# Minibinder variants against L-ectoine synthase

This site on L-ectoine synthase from Pseudomonadota posed a problem of mixed chemistry. Its strands and loops placed tryptophan rings and aliphatic side chains close to arginine and lysine, so a helical binder had to meet oily surface and positive charge within the same small area. All structures and binding effects described here were computed, and none was measured in an experiment.

Target sequence: MIVKNLEDVAGTKGEAHGNKWHSMRLLHAEDGMGVTLTDSILEEGFKMTLWQKNHLEACYCLEGEGTVEELDTGTVHEIRAGTLYAMNAYDRHRIHAKTRMRIVCTFVPALTGTETHDEDGSLSNS

Starting binder, 71 residues: SFAAEARRLQDPILRELGGDPNLPEEDIIDMFEGMMEWQAAYSGLHSEEDEQAMAELLAEFRERLREYRAQ

Modelled complex:
């Protein structure tokens, strides 16, 4: 049985800070659930273009508004509280926070926190 | 080092995406930047030296992409 409070992640290796974003990792690879789960804040104006080639990612918006763009098609989807968006084909995408957003994301397989590129250009453990 | 690992992102991105006619140059550059920033944040590497290295790698990648597409 695993029980964690969000405030217990602060100051641990599970806390990450970036430009206009902050993330709290609640499930790690070593927890044995086969999934990484994060609770993240995206500040207003946050924008990032991403491609996770080796992890399927699903994100659920709890608060705020924004967009996700599919780079391969140019299609833009509106995000609000209650919106799920999932990169179920390792989709190349751009996320933009119109307001401050709070999202819960899952990654399958779990992130190890030490990924490096391998021979085929995928992230791997190091 | 962070710089060495971040530089390793360049070749796969160029190989997979550099020749894609449906992806503008700036989208590919943005992707490299986003992956670097994501990697730096989760590695806890936020020194002024790391910030400078990311800026230099971004400029390097922009030039490499331009050269890649010229052929």
């Amino acid at each position: 049985m695993i029980v964690k409070n969000l405030e217990d992640v602060a100051g641990t290796k599970g806390e990450a800070h970036g430009n206009k974003w902050h993330s709290m990792r609640l499930l790690h690879a070593e927890d044995g659930m086969g999934v990484t789960l994060t609770d993240s804040i995206l500040e207003e104006g946050f924008k990032m273009t991403l491609w996770q080639k080796n992890h399927l990612e699903a994100c659920y918006c709890l608060e705020g508004e924004g967009t996700v763009e599919e780079l391969d098609t140019g299609t833009v989807h509106e995000i609000r509280a209650g919106t799920l968006y999932a990169m179920n084909a390792y989709d190349r995408h751009r996320i933009h926070a119109k307001t401050r957003m709070r999202i819960v994301c899952t990654f399958v397989p779990a992130l190890t926190g030490t990924e490096t590129h391998d021979e085929d250009g995928s992230l791997s453990n190091s | 080092s962070f710089a060495a690992e971040a530089r390793r992102l360049q070749d796969p991105i160029l190989r997979e995406l550099g020749g894609d006619p449906n992806l503008p140059e700036e989208d590919i550059i943005d992707m490299f930047e986003g992956m670097m920033e994501w990697q730096a944040a989760y590695s806890g590497l936020h020194s002024e030296e790391d910030e400078q290295a990311m800026a230099e790698l971004l400029a390097e990648f922009r030039e490499r992409l331009r050269e890649y597409r010229a052929q």

Each round tested one mutation against the working design, the highest-ranked variant up to that point.

## Helix 2 along the target's strands

Round 1 changed binder Asp30 to Ala. The aspartate had rested against target Thr49 and formed a salt bridge with target Arg94. The mutation was predicted to be deleterious and was dropped. No reliable pose emerged, but losing the carboxylate opposite Arg94 was a plausible cause.

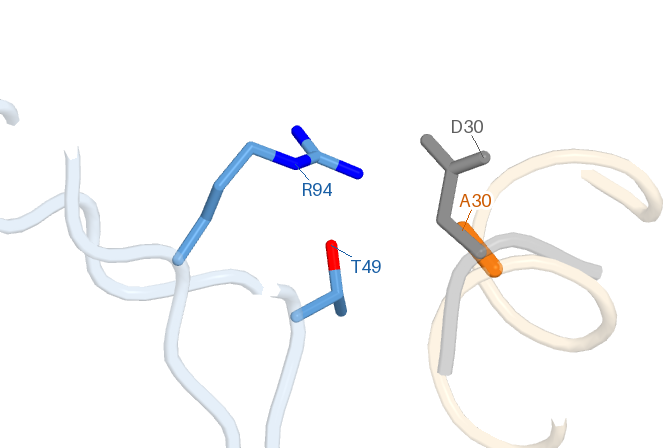
Binder Asp30 to Ala near target Thr49 and Arg94, with the old side chain in gray, the new one in orange and target residues in blue. Dashes in these pictures mark polar contacts in a single prediction; the text follows the consensus of the predictions, so the two can differ.

In round 2, binder Ala41, which lay against target Trp21, became Trp. This was predicted to be deleterious, so alanine stayed. The binder could not be placed with confidence; a bulky indole probably did not fit where a methyl group already reached the target.

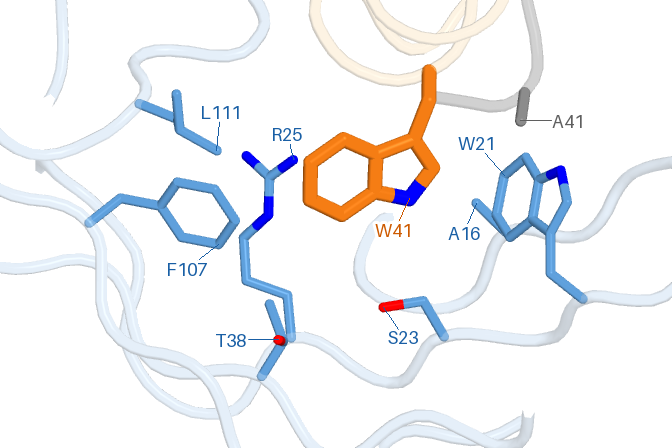
Binder Ala41 to Trp, with target Ala16, Trp21, Ser23 and Arg25.

Round 3 changed binder Tyr42 to Trp. The tyrosine had contacted target Ala16, Trp21 and Arg25 and hydrogen-bonded to Ser23. The change was predicted to be beneficial and entered the working design. Trp42 touched the same residues, without the hydrogen bond, and also reached target Gly14, while binder Glu5 gained a hydrogen bond to target His117. The broader ring's coverage apparently outweighed the lost polar bond.

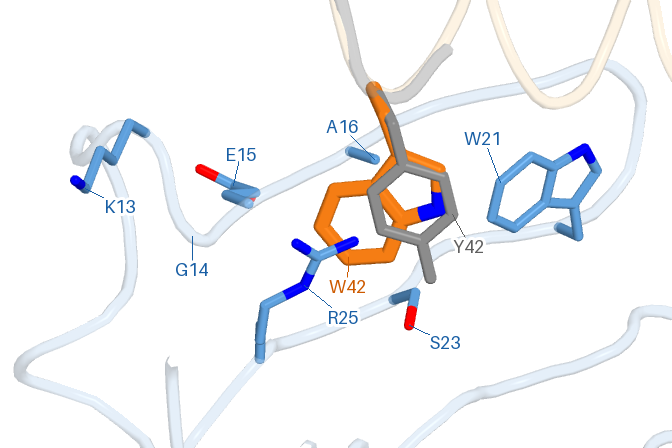
Binder Tyr42 to Trp among target Gly14, Ala16, Trp21, Ser23 and Arg25.

## Around target Trp51 and Trp21

Round 4 took binder Glu16 to Asn on helix 1. The glutamate had leaned on target Trp51 and paired with target Lys53. The mutation was predicted to be strongly deleterious and was discarded. There was no dependable pose to inspect, though the shorter, uncharged asparagine could not form the salt bridge and probably offered less surface to Trp51.

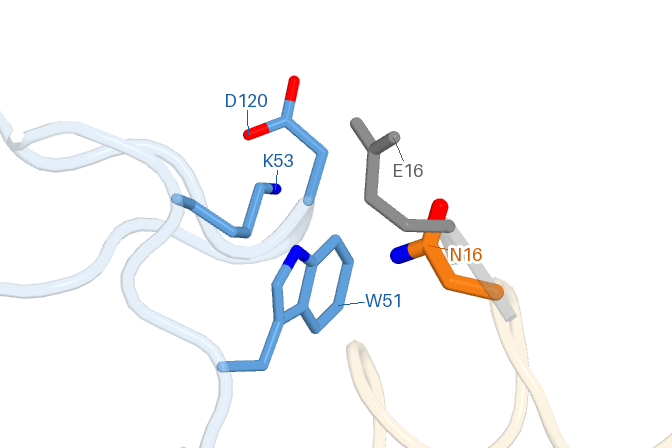
Binder Glu16 to Asn beside target Trp51, Lys53 and Asp120.

Round 5 changed binder Ala41 to Gly, removing the methyl group that met target Trp21. This was predicted to be beneficial, and Gly41 was carried forward with Trp42. The glycine only grazed target Ala16, His17 and Trp21. Binder His46 gained contact with target His17, while binder Glu5, Asp27 and Trp38 lost their respective contacts with target His117, Leu71 and Trp21. These contacts did not readily explain the gain, but together with round 2 it suggested that space here was tight.

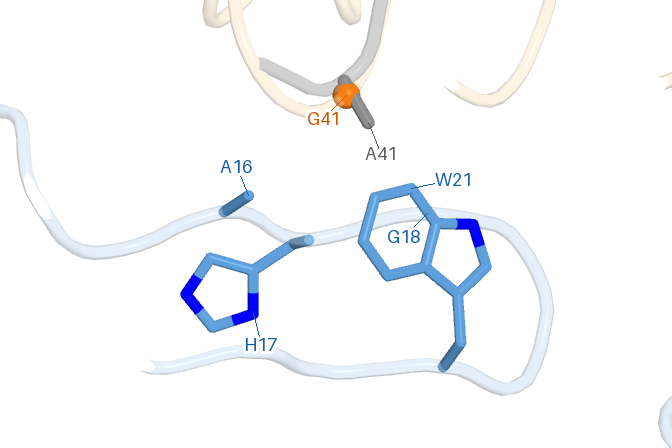
Binder Ala41 to Gly facing target Ala16, His17, Gly18 and Trp21.

In round 6, binder Met31, nestled among target Thr49, Trp51 and Arg92, became Tyr. The predicted effect was strongly deleterious, and methionine was retained. In a shifted pose, the tyrosine touched target Thr49, Leu50 and Trp51 and hydrogen-bonded to the Trp51 backbone. Binder Asp20 gained a salt bridge to target Arg92, but binder Ile13, Asp30 and Met35 came away from target Trp51, Thr49 and Leu50, respectively. The rigid ring seemed to make its own contacts at its neighbors' expense.

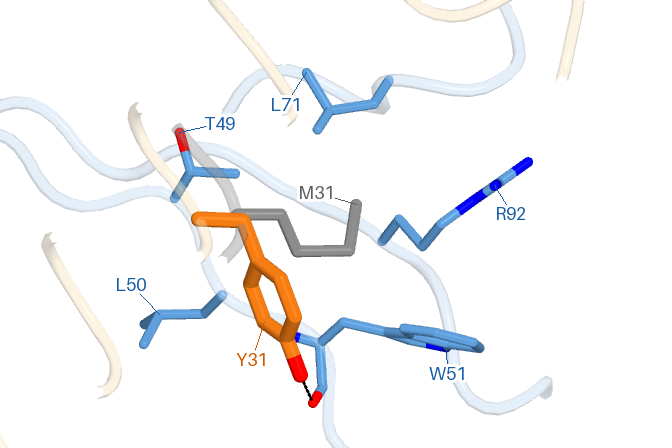
Binder Met31 to Tyr, with target Thr49, Leu50, Trp51 and Arg92.

## The surface from target Arg25 to Leu111

Round 7 changed binder Trp42 to Glu. In the working design, the indole covered target Gly14, Ala16, Trp21, Ser23, Arg25 and Thr38. The mutation was predicted to be strongly deleterious and was rejected. Glu42 made only a salt bridge to Arg25, and binder Trp38 regained target Trp21. A charge pair was apparently a poor substitute for broad aromatic packing.

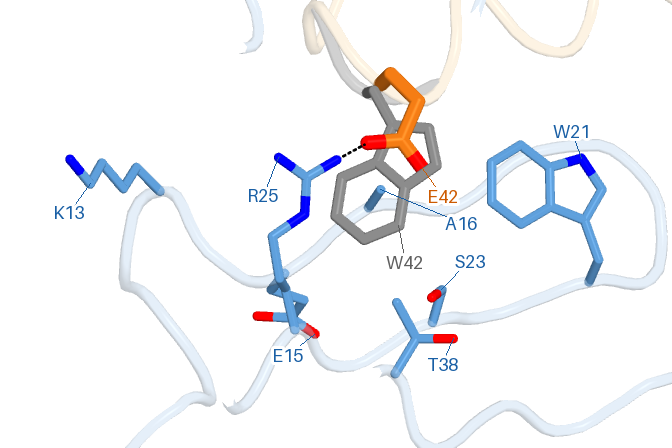
Binder Trp42 to Glu near target Ala16, Trp21, Ser23, Arg25 and Thr38.

Round 8 took binder Trp38, which lay against target Met48, Leu50 and Leu111, to Phe. This was predicted to be deleterious and was not kept. Phenylalanine held both leucines and exchanged Met48 for target Phe107. The smaller ring probably filled this hydrophobic patch less completely.

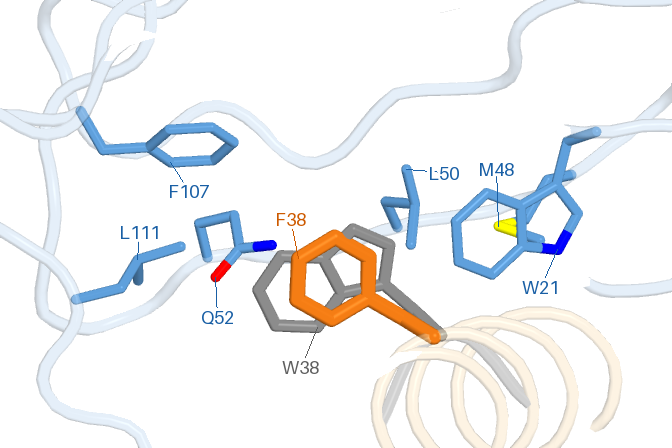
Binder Trp38 to Phe among target Met48, Leu50, Phe107 and Leu111.

Round 9 changed binder Trp38 to Thr, starting from the same methionine and leucine contacts. The result was predicted to be strongly deleterious, and tryptophan stayed. Threonine retained only target Leu111 and added a hydrogen bond to target Gln52. The binder moved, gaining contacts through its Asp20 and Asp27 but losing hydrophobic ones through Ile13, Leu17 and Leu23. A short side chain likely could not span the patch, with consequences across the interface.

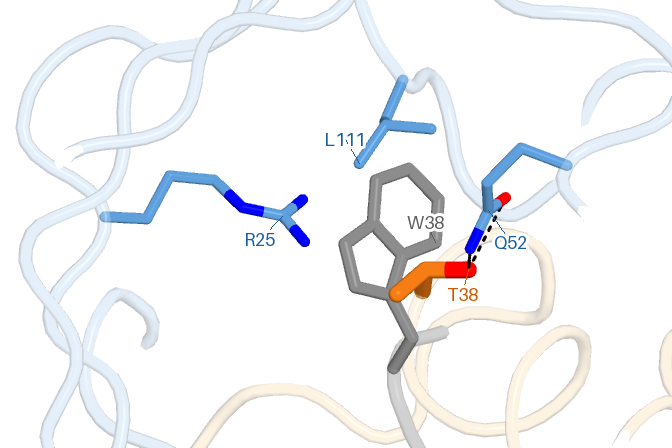
Binder Trp38 to Thr near target Arg25, Gln52 and Leu111, with the old binder superimposed on the new pose.

## Helix 1 against the Trp51 loop

In round 10, binder Ile13, which touched target Trp51, became Glu. The mutation was predicted to be neutral, leaving the working design unchanged. Glu13 made no persistent target contact. Around target Arg92, binder Asp20 and Leu23 took over from Leu17, and binder Asp27 replaced Leu23 at target Leu71. These exchanges may have offset the lost packing.

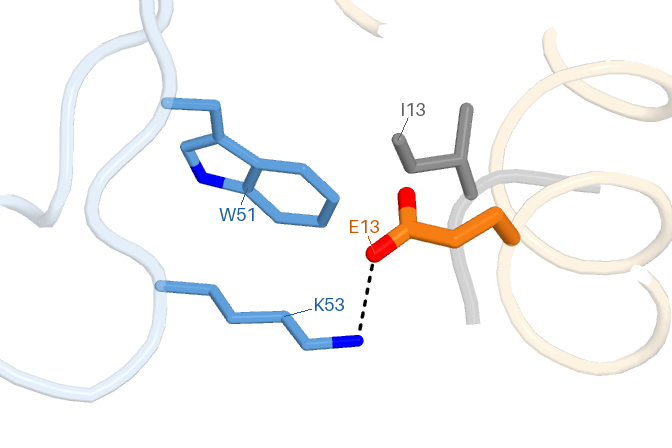
Binder Ile13 to Glu beside target Trp51 and Lys53.

Round 11 changed binder Glu16 to Leu, replacing the side chain that lay on target Trp51 and bridged to Lys53. It was predicted to be deleterious and was set aside. Leucine preserved the Trp51 contact but not the salt bridge. Alongside the larger penalty for asparagine in an earlier working design, this suggested that both the glutamate's charge and its carbon chain contributed.

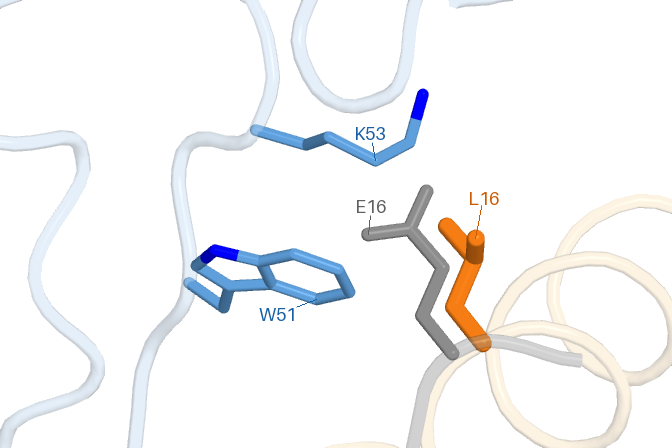
Binder Glu16 to Leu, with target Trp51 and Lys53.

## The Met48 and Leu50 patch

Round 12 took binder Trp38 to Gln, removing the indole from target Met48, Leu50 and Leu111. The change was predicted to be deleterious and was not adopted. Glutamine reached Met48 and Leu50 but not Leu111. Binder Met35 also lost target Leu50 and Trp51, and binder Trp42 lost target Thr38. A long, uncharged side chain seemed to replace only part of the ring's packing.

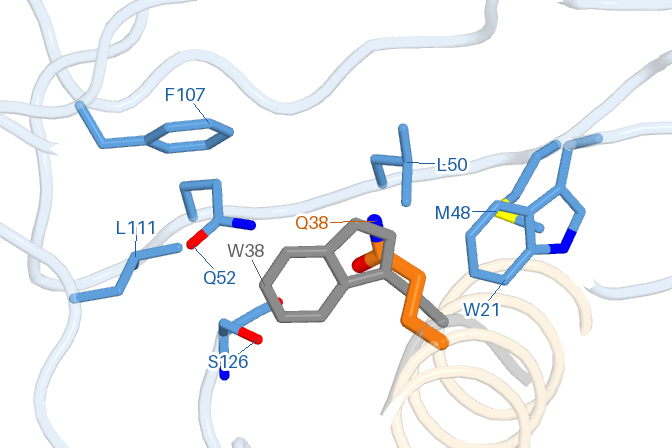
Binder Trp38 to Gln facing target Met48, Leu50, Phe107 and Leu111.

Round 13 changed binder Trp38 to Glu against that same patch. This was predicted to be strongly deleterious, so Trp38 remained. Glu38 touched target Met48, Leu50 and Leu123, and binder Glu37 gained contact with Met48, but binder Ile13, Leu23 and Met35 lost packing. Since glutamate resembles glutamine in shape, its larger penalty probably reflected the cost of placing a charge among nonpolar groups.

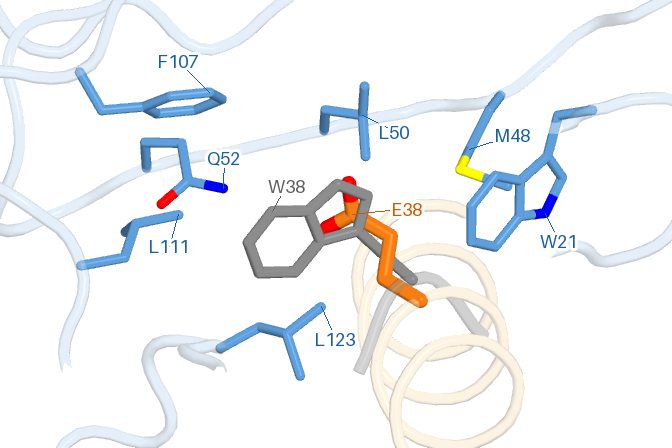
Binder Trp38 to Glu among target Met48, Leu50, Leu111 and Leu123.

## Contacts surrounding the target's tryptophans

In round 14, binder Leu17, in contact with target Trp51 and Arg92, became Ile. The swap was predicted to be neutral, and leucine was kept. Isoleucine met the same partners, suggesting that the branching of this aliphatic side chain mattered little.

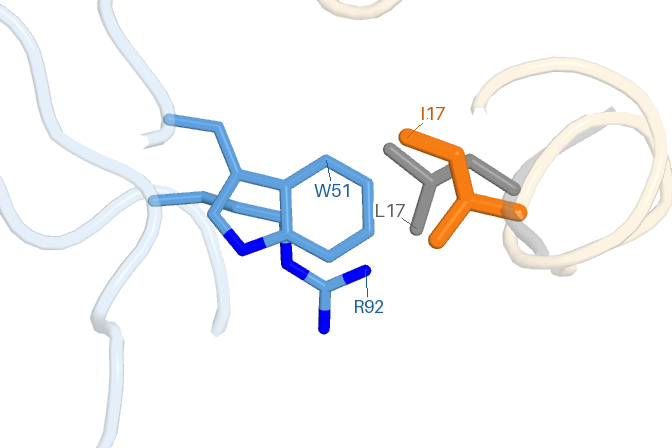
Binder Leu17 to Ile beside target Trp51 and Arg92.

Round 15 changed binder Glu37 to Ile. The glutamate had only brushed target Trp21 and Met48. The mutation was predicted to be deleterious and was dropped. Isoleucine settled against Trp21 in an altered pose, with binder Asp27 gaining target Thr49 and binder Asp30 gaining target Met48. Binder Ile13, Leu17 and Leu23 lost target Trp51, Arg92 and Leu71, respectively, so the new local contact may have drawn the binder away from better ones.

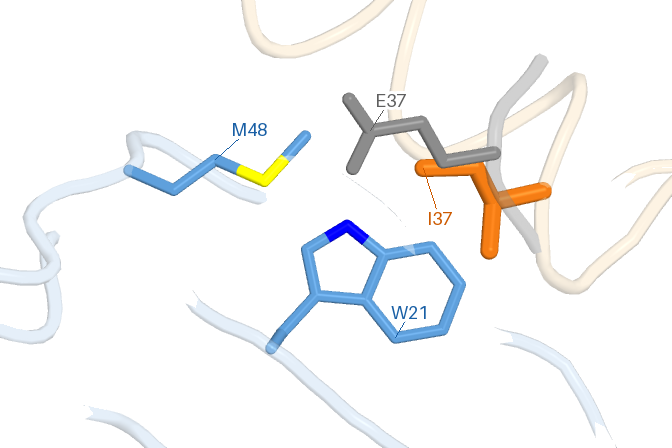
Binder Glu37 to Ile near target Trp21 and Met48, with the old binder overlaid on the new pose.

Round 16 took binder Asp27, a salt-bridge partner of target Arg94, to Glu. The predicted effect was deleterious, and aspartate stayed. The bridge survived, but binder Leu23 left target Leu71, binder Asp30 traded packing for a hydrogen bond at target Thr49, and binder Met31 gained target Leu50. The extra methylene may have disturbed the local spacing even though the charge was unchanged.

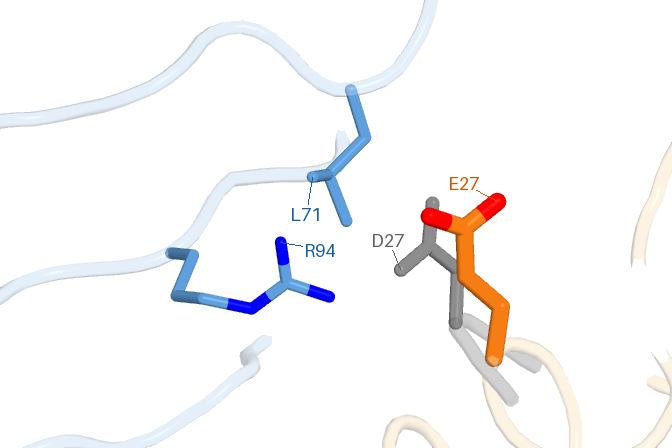
Binder Asp27 to Glu, with target Leu71 and Arg94.

Round 17 changed binder Pro12 to Glu in helix 1, where the proline had rested against target Lys53. This was predicted to be beneficial, and Glu12 joined the working design. It made only glancing contact with Lys53, while binder Asp27 regained target Leu71. The contacts explained little. Removing a proline may have steadied the helix, and an acid near the lysine may have added longer-range attraction.

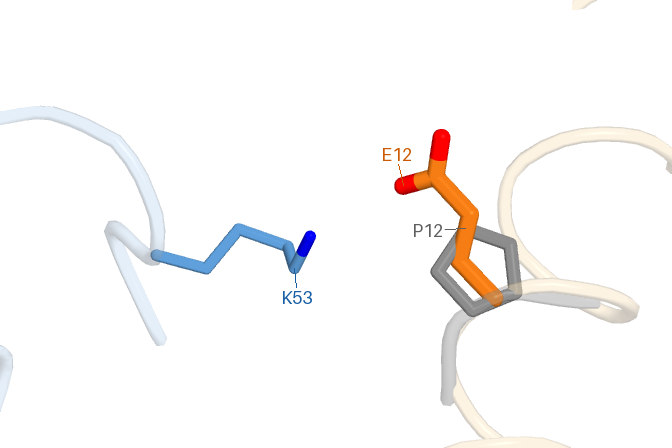
Binder Pro12 to Glu beside target Lys53.

Round 18 changed binder Trp42 to Tyr, with Glu12 and Gly41 now present. The tryptophan had covered target Gly14, Ala16, Trp21, Ser23 and Arg25. The reversion was predicted to be deleterious and was not kept. Tyrosine recovered the hydrogen bond to Ser23 and held Ala16, Trp21 and Arg25, but no longer reached Gly14. As in round 3, the larger ring appeared to suit this surface better.

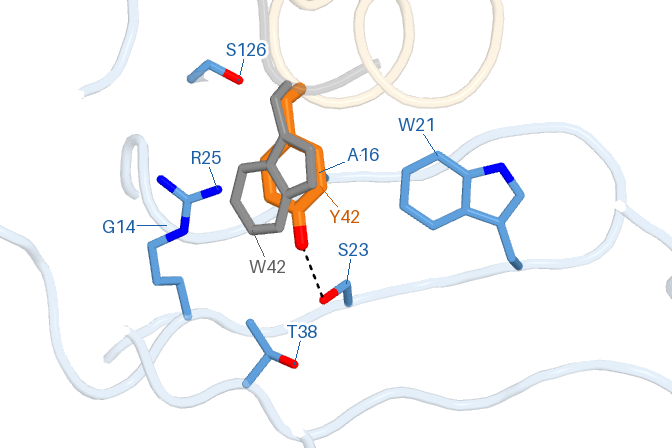
Binder Trp42 to Tyr among target Gly14, Ala16, Trp21, Ser23 and Arg25.

## The whole interface

The best design of the series combined Pro12 to Glu, Ala41 to Gly and Tyr42 to Trp. It ranked far above the starting binder, and its interface was predicted with confidence.

Final sequence: SFAAEARRLQDEILRELGGDPNLPEEDIIDMFEGMMEWQAGWSGLHSEEDEQAMAELLAEFRERLREYRAQ

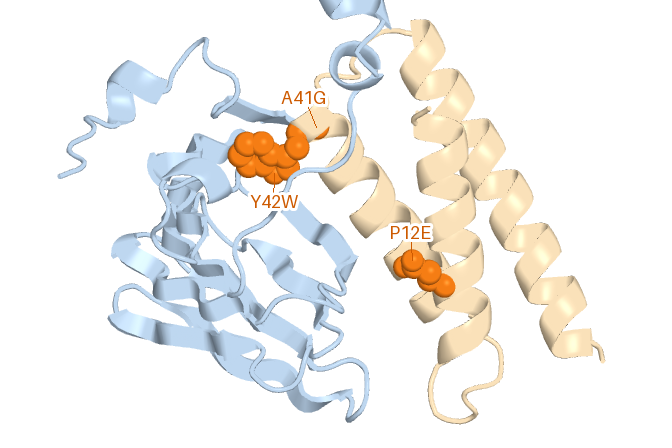
The final complex, with the target in pale blue, the binder in pale orange and side chains that differ from the start as orange spheres.

The predictions favored two large aromatic anchors on the binder's second helix: Trp38 against target Trp21, Leu50 and Leu111, and Trp42 across target Gly14, Ala16, Trp21, Ser23 and Arg25. Smaller rings fared worse at both positions, and glutamate far worse. Between them, binder position 41 did best as glycine. Around target Trp51 and Arg92, the predictions preferred flexible methionine to tyrosine at binder position 31 and accepted either leucine or isoleucine at 17.

They also favored acids of suitable length opposite the target's basic residues, with binder Glu16 at target Lys53 and binder Asp27 and Asp30 at target Arg94. Glutamate was preferred to proline at binder position 12, while position 13 tolerated losing its contact. Binder Leu23, Met35 and His46 touched the target but were never varied. The changes to avoid, by these predictions, were removing those salt bridges, adding bulk at 41, placing isoleucine at 37, and giving up broad packing for an isolated hydrogen bond or charge pair.